Mutating a nanobody against a bacterial polyketide cyclase/dehydrase

The surface covered by the nanobody was a patch of strands and loops beside a helix on the target, a bacterial polyketide cyclase/dehydrase. It mixed hydrophobic side chains with exposed backbone and several basic residues. All structures and binding effects described here were computed, and none was measured.

Target sequence: MTKVSVSASMPVRPDQAWATASDLSRFGEWLALHEGWRGDVPSEIKTGTVLTSVISVKGLRNRITWSVTSYDPPNGMTLSGEGKAGVKALLELKLRPDGDGAKGELDVEFTGPGMFGPISAAVGRTLKGDLHKSLEKLAQLVD

Starting nanobody: QVQLVESGGGLVQPGRSLRLSCAASGYSTPIYYMAWYRQAPGKQRELVASILSEGITGYADSVKGRFTISRDNGKNTVYLQMNSLKPEDTAVYYCNVDWQDYWGQGTQVTVSS

Predicted starting complex, target first:
Amino acid sequence: MTKVSVSASMPVRPDQAWATASDLSRFGEWLALHEGWRGDVPSEIKTGTVLTSVISVKGLRNRITWSVTSYDPPNGMTLSGEGKAGVKALLELKLRPDGDGAKGELDVEFTGPGMFGPISAAVGRTLKGDLHKSLEKLAQLVD
Amino acid sequence: QVQLVESGGGLVQPGRSLRLSCAASGYSTPIYYMAWYRQAPGKQRELVASILSEGITGYADSVKGRFTISRDNGKNTVYLQMNSLKPEDTAVYYCNVDWQDYWGQGTQVTVSS
């Protein structure tokens, strides 16, 4: 299993950051692992919403079917995903108040065959870099 | 279409060596992850070894120190050098790339006196 957590400061309050961060149509503007949605994307998200996307890490692409397992605006959401060849993913976005702004946290887990030891560590380093840049882009978008 | 062609299997005595190859074709982008699996009769397919494009490897405990995975990125080919073979290594060996659900015919390895 590979598990990565990153955080960054946001220049706006959680409710303002949430309007951008939770907009599925805008994921491609900031979330580096997101290649695009497949099929219909609903206008409203709730717990139990099912979505399909293609994700990419270091050019490795996989089609993931997501289920929204938690939806708590403006504080966060959790997506649980299943992909090809036994790949599973968990994506959690959290926003909390931090002075006049917010603190954003993005947690990602991957599981799958061969995801152990040095392999997991190497994938984790690449993923951490991509997620950190993603939160930096999100902070710019909401500013 | 993606194709995986395993080769190099055979019948050998315990303690001997074999070198497996797997050529991957039909990919339009570089392959990041390559792996060897094996399946013995009546058992589930199990991971044996894996390798990333930058050369980082992982091994199942049962093969550590005996098997070596390697790859040729220019040829999209992964290899498995299997030394000190044991009867329990008897299986059909398959390769896999990028955690995709594509499999070839495999190559039979039989270790028997």

Residues are numbered sequentially along each chain, without an antibody numbering scheme. At the start, the nanobody's CDR1 reached target K58, L60 and P113, and its CDR2 covered P118 and I119 on the helix. CDR3 lay against target L60, R61, V87, P113 and M115, while framework residues Y37 and L47 met target P113 and F116. Each variant carried one nanobody mutation and was compared with the parent, the best design up to that point.

D98L changed a CDR3 aspartate that rested against target L60. Predicted affinity decreased. The leucine still met L60, and nanobody Y33 and W99 found new packing, but both lost their hydrogen bonds to the target's P113 backbone. Extra nonpolar contact apparently did not make up for disturbing the neighbouring residues.

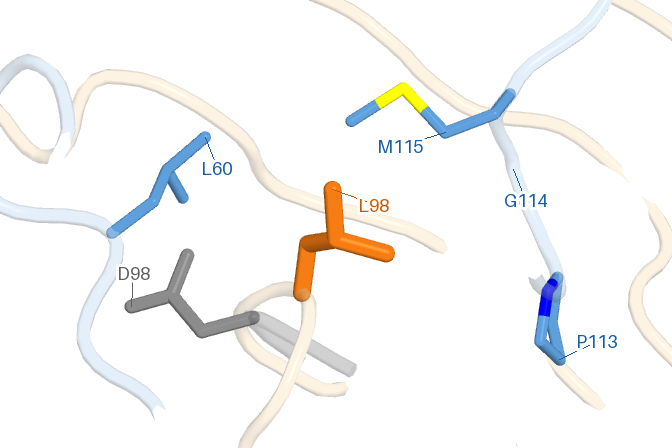
D98L near target L60, P113, G114 and M115, with the old side chain in gray, the new one in orange and target residues in blue. These views use one predicted model apiece and draw its polar contacts as dashes; only those that persist from model to model count as bonds in the text.

T57P altered a CDR2 threonine that only grazed target P118 and I119. The result was a decrease in predicted affinity. Proline kept just a faint contact with I119. So small a change in contacts explained little, though threonine may have supported the local backbone shape.

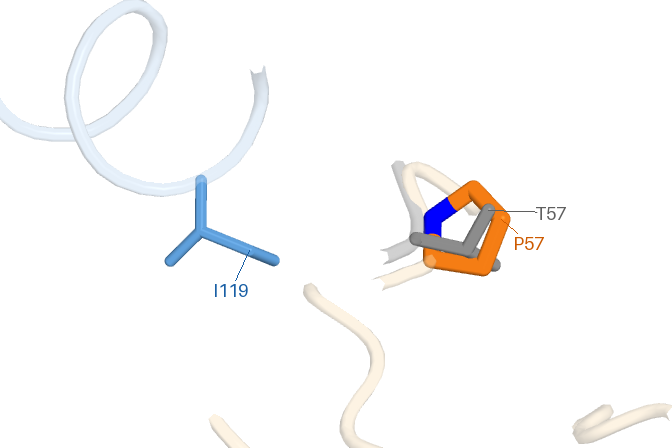
T57P beside target I119.

G58D added a side chain at a CDR2 glycine in marginal contact with target I119. Predicted affinity stayed about the same. The aspartate leaned on target P118 and nanobody Y33 reached I119, but Y33 lost its hydrogen bond to the P113 backbone. Gains and losses may have cancelled, and the variant was not kept.

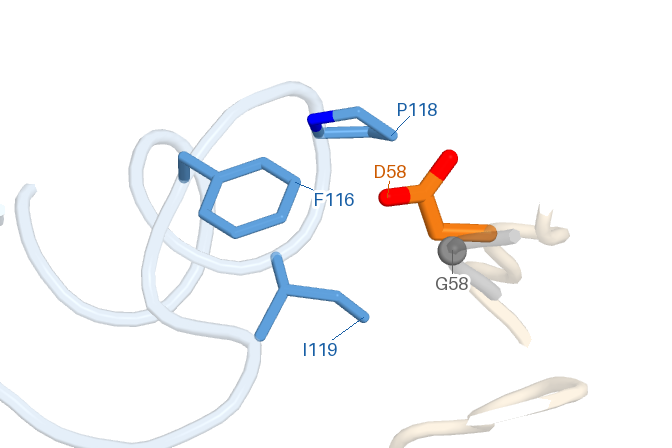
G58D with target F116, P118 and I119.

Y32G removed a CDR1 tyrosine that lay against target K58 and L60. Predicted affinity increased, and this variant became the parent. Glycine hardly reached L60, and nanobody Y33 lost its hydrogen bond to the target's P113 backbone, so the contacts did not account for the gain. The rigid ring may have fitted poorly here.

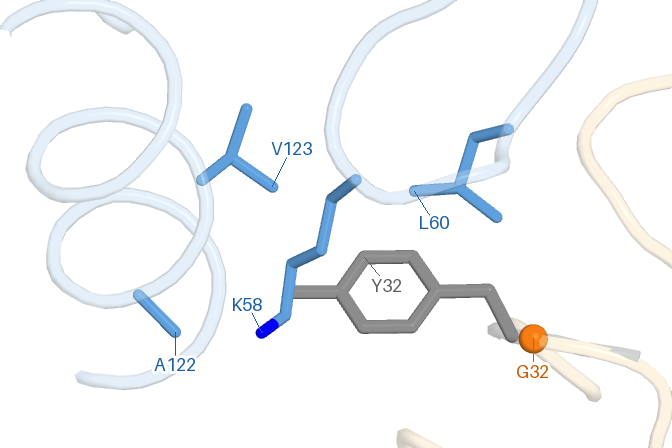
Y32G with target K58, L60, A122 and V123.

T57G stripped the side chain from the threonine at the fringe of target P118 and I119. Predicted affinity fell sharply. Glycine was similarly peripheral, but distant contacts disappeared: nanobody Y37 left target P113, D101 no longer packed against target K84, and the W99 backbone lost a hydrogen bond to target N62. A looser CDR2 may have changed how the whole nanobody sat.

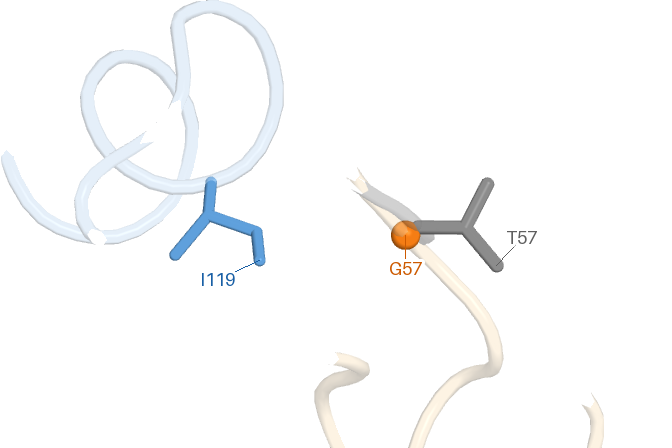
T57G next to target I119.

D101L replaced a CDR3 aspartate that lay against target K84 and hydrogen-bonded to the A85 backbone. A large decrease in predicted affinity followed. Leucine lost both interactions and lay against target R61 and R63 instead, while nanobody Y33, L52 and W99 picked up contacts, suggesting a shifted pose. Leucine offers neither a hydrogen-bonding side chain nor a negative charge to complement the lysine, which probably mattered.

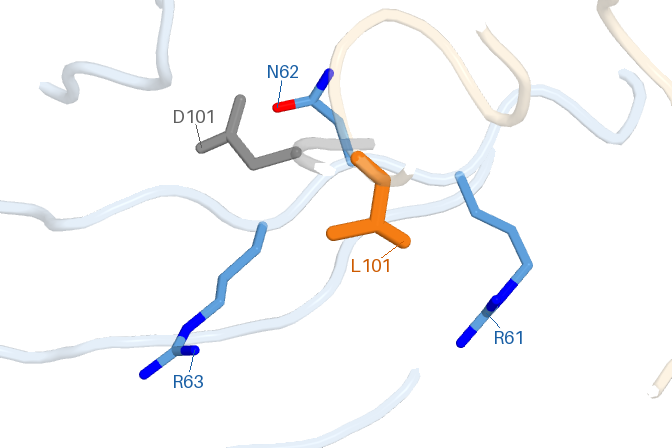
D101L with target R61, N62 and R63, the old binder being overlaid on the new pose.

T57N put an amide in place of the threonine that brushed target P118 and I119. Predicted affinity dropped steeply. Asparagine brushed the same residues, and nanobody Y33, L47 and S50 gained contacts around target G114 and F116, but the W99 backbone bond to target N62 was lost. With proline, glycine and asparagine all disfavored, threonine's beta-branched shape or its hydroxyl seemed to serve the nanobody's own structure.

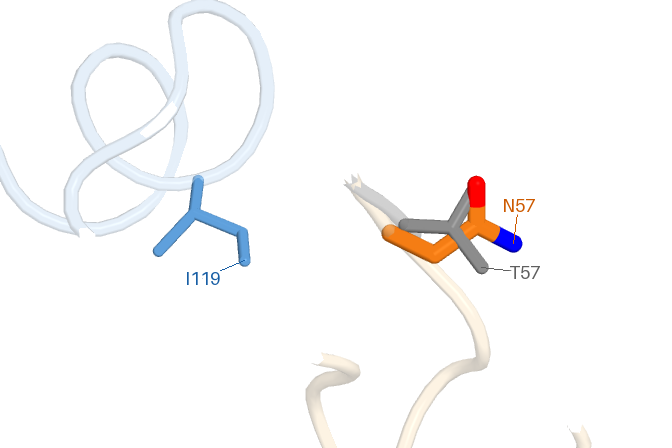
T57N alongside target I119.

D98V changed the CDR3 aspartate, which in this parent only skimmed target L60 and R61. The decrease in predicted affinity was large. Valine pressed against L60, and nanobody Y33 gained contacts that included a hydrogen bond to the target's G114 backbone. However, W99 left target M115 and D101 lost its bond to the A85 backbone. Like leucine, valine seemed to gain hydrophobic contact at the expense of other CDR3 interactions.

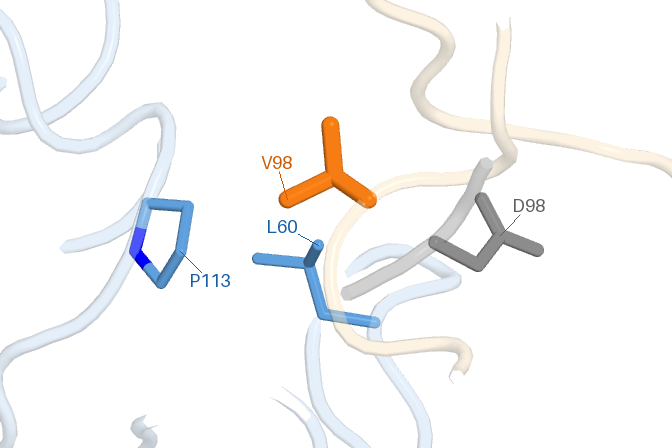
D98V near target L60 and P113.

W99F shrank a CDR3 tryptophan that touched target L60, V87, M115 and I119 and hydrogen-bonded to N62 and the P113 backbone. Predicted affinity decreased greatly. Phenylalanine held on to L60, V87 and M115 but lost I119 and both bonds, while nanobody L52 gained contact with target K58. The smaller ring, which lacks the indole NH, seemed insufficient in this parent.

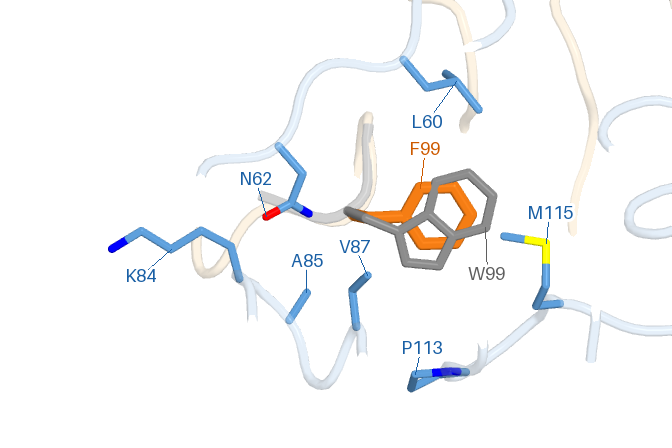
W99F among target L60, N62, K84, A85, V87, P113 and M115.

G58N placed an amide at the CDR2 glycine that just reached target I119. This increased predicted affinity, and the variant became the parent, now carrying Y32G/G58N. Asparagine hydrogen-bonded to the backbone of target G114 and F116 and nestled against F116 and I119. An amide can both donate and accept hydrogen bonds, which probably suited this exposed loop backbone.

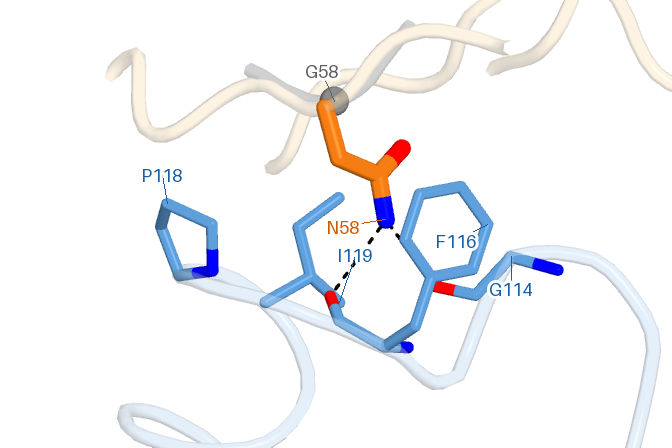
G58N with target G114, F116, P118 and I119.

Y59F removed the hydroxyl from a CDR2 tyrosine in slight contact with target F116. Predicted affinity was essentially unchanged, and tyrosine stayed. Phenylalanine made the same glancing contact, so the hydroxyl appeared to contribute little.

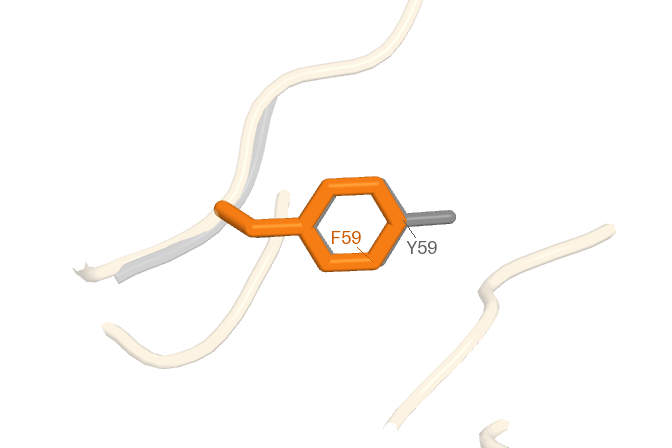
Y59F, with no target residue close enough to be drawn.

W99F was tried in the new parent, where the tryptophan lay against target L60, V87 and M115 and hydrogen-bonded to the P113 backbone. Predicted affinity held roughly steady, and tryptophan was retained. Phenylalanine kept the packing and lost the P113 bond, but its backbone bonded to target N62. Nanobody Y33 and L47 also gained contact with target L60 and G114, respectively. These gains, or the added support from nanobody N58, may explain why the same mutation cost so much less than before.

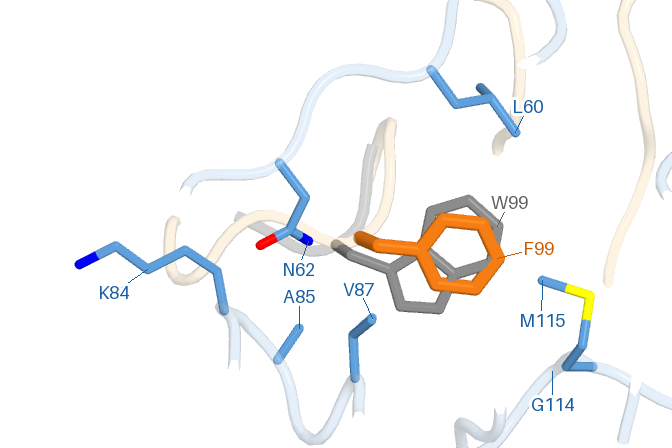
W99F surrounded by target L60, N62, K84, A85, V87, G114 and M115.

G32K gave a long side chain to the CDR1 glycine that scarcely reached target L60. An increase in predicted affinity made this variant the parent. Lysine lay along target G59 and L60, nanobody L47 gained contact with target P113 and G114, and D98 settled against L60. No salt bridge appeared, so the benefit probably came from a flexible chain fitting where the tyrosine ring had been less suitable.

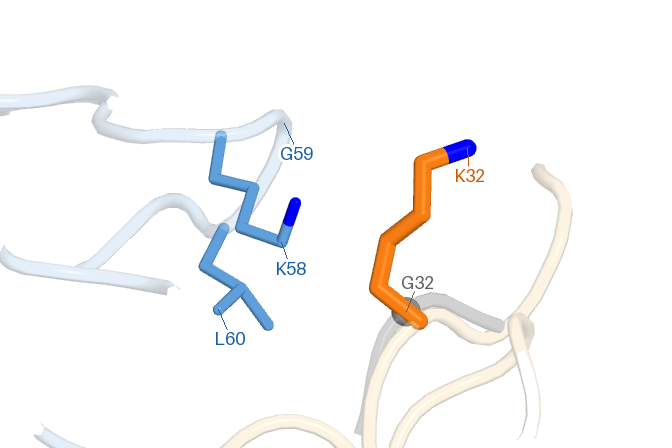
G32K beside target K58, G59 and L60.

I56V shortened a CDR2 isoleucine that covered target P118 and I119. There was no appreciable change in predicted affinity, and isoleucine stayed. Valine covered the same residues, suggesting that either branched hydrophobic side chain was enough at this spot on the helix.

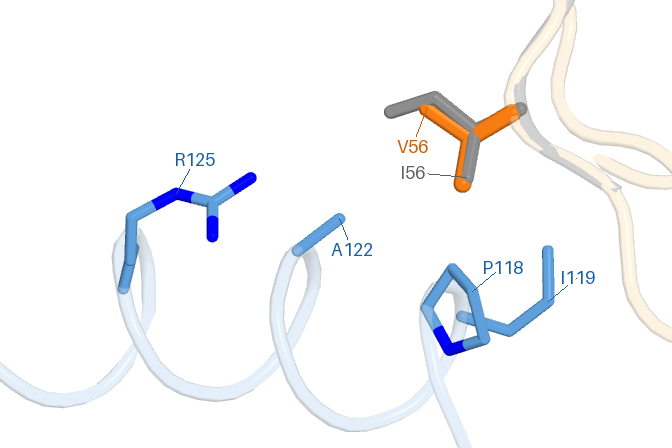
I56V with target P118, I119, A122 and R125.

L52V shortened a CDR2 leucine that rested on target I119. Predicted affinity went down substantially. Valine still touched I119, and the only contact lost was between nanobody L47 and target G114, which hardly explained so large an effect. Valine's shorter reach, or its branching close to the backbone, may have spoiled the fit.

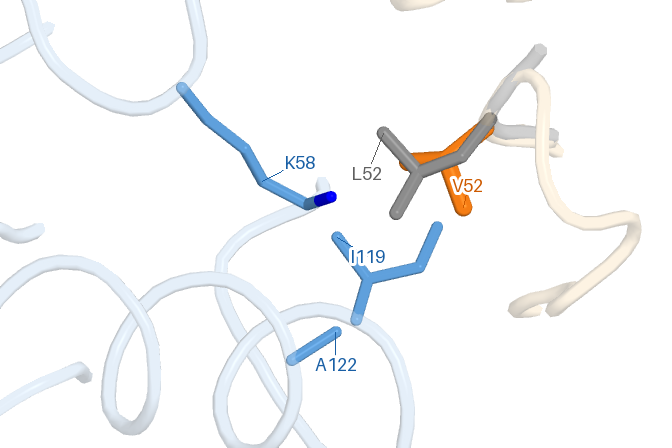
L52V near target K58, I119 and A122.

E54D took a methylene from a CDR2 glutamate that formed a salt bridge with target K58. Predicted affinity decreased. Aspartate kept the charge but lost the bridge and only grazed the lysine, most likely because it was too short.

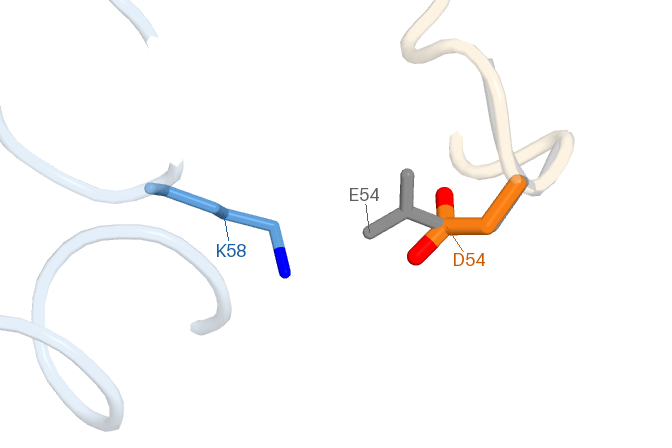
E54D and target K58.

N58D put a charge on the CDR2 asparagine that bonded to the backbone of target G114 and F116 and touched F116 and I119. Predicted affinity suffered a large decrease. Aspartate lay against target F116, G117 and I119 and bonded to the I119 backbone, giving up the original hydrogen bonds. In CDR3, D98 left target L60, and W99 and Q100 lost their bonds to target N62 and R61. Aspartate had also been no better than glycine earlier, which suggested that asparagine's advantage lay in its neutral, hydrogen-donating amide.

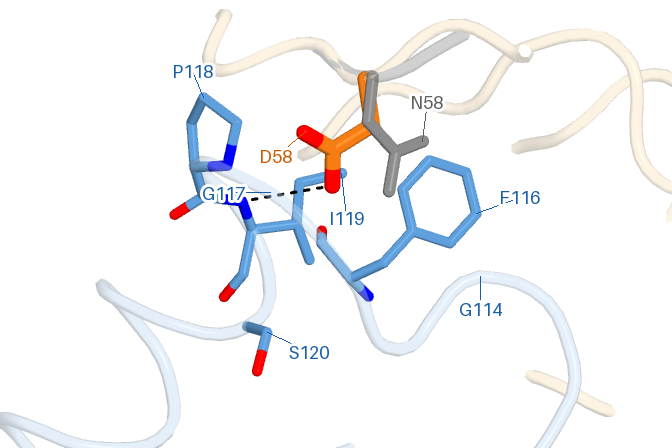
N58D with target G114, F116, G117, P118, I119 and S120.

D101E lengthened the CDR3 aspartate that met target K84 and bonded to the A85 backbone. The predicted affinity was lower. Glutamate preserved both interactions, and nanobody Y33 and L52 gained contacts. However, L47 left target G114, D98 left target L60, and the W99 backbone lost its bond to target N62. The longer side chain probably held its partners only by displacing the loop.

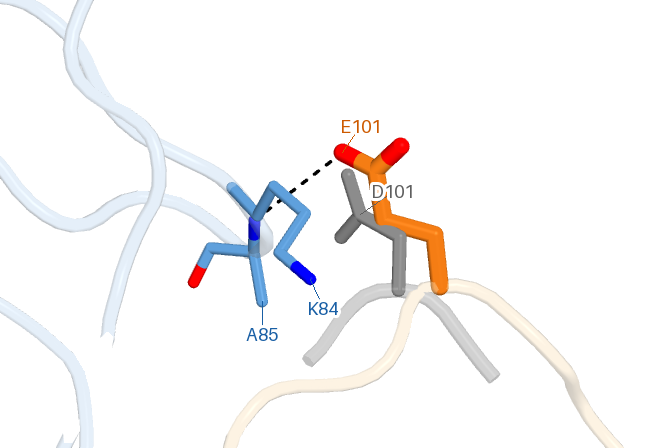
D101E with target K84 and A85.

The best design overall carried Y32K/G58N relative to the start, with position 32 having passed through glycine. Its predicted affinity was far higher than that of the starting nanobody, and its interface was modelled with confidence.

Final nanobody: QVQLVESGGGLVQPGRSLRLSCAASGYSTPIKYMAWYRQAPGKQRELVASILSEGITNYADSVKGRFTISRDNGKNTVYLQMNSLKPEDTAVYYCNVDWQDYWGQGTQVTVSS

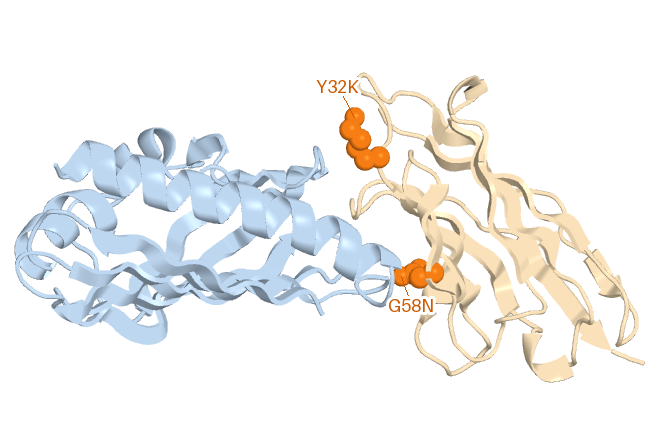
The whole final complex, with the target in pale blue, the binder in pale orange and side chains that differ from the start as orange spheres.

Taken together, the predictions favored a nanobody that covered the target's hydrophobic residues while placing well-sized polar groups against its backbone and lysines. In CDR2, they favored asparagine at 58 for the target's G114 and F116 backbone, glutamate at 54 to reach target K58, and leucine at 52 with isoleucine or valine at 56 over the helix. Threonine was preferred at 57 despite its slight contact. In CDR1, a flexible lysine at 32 suited target G59 and L60 better than glycine, which in turn was preferred to tyrosine.

In CDR3, the predictions favored an aromatic residue at 99 against target L60, V87 and M115, with tryptophan the safer choice across parents, and aspartate at both 98 and 101. Nanobody Q100, bonded to the target's R61 backbone, and framework Y37 and L47, on the target's P113 loop, completed the interface but were not varied. The changes to avoid were hydrophobic replacements for the CDR3 aspartates, a longer acid at 101, shorter side chains at 52 or 54, an acid in place of N58, and proline, glycine or asparagine at 57.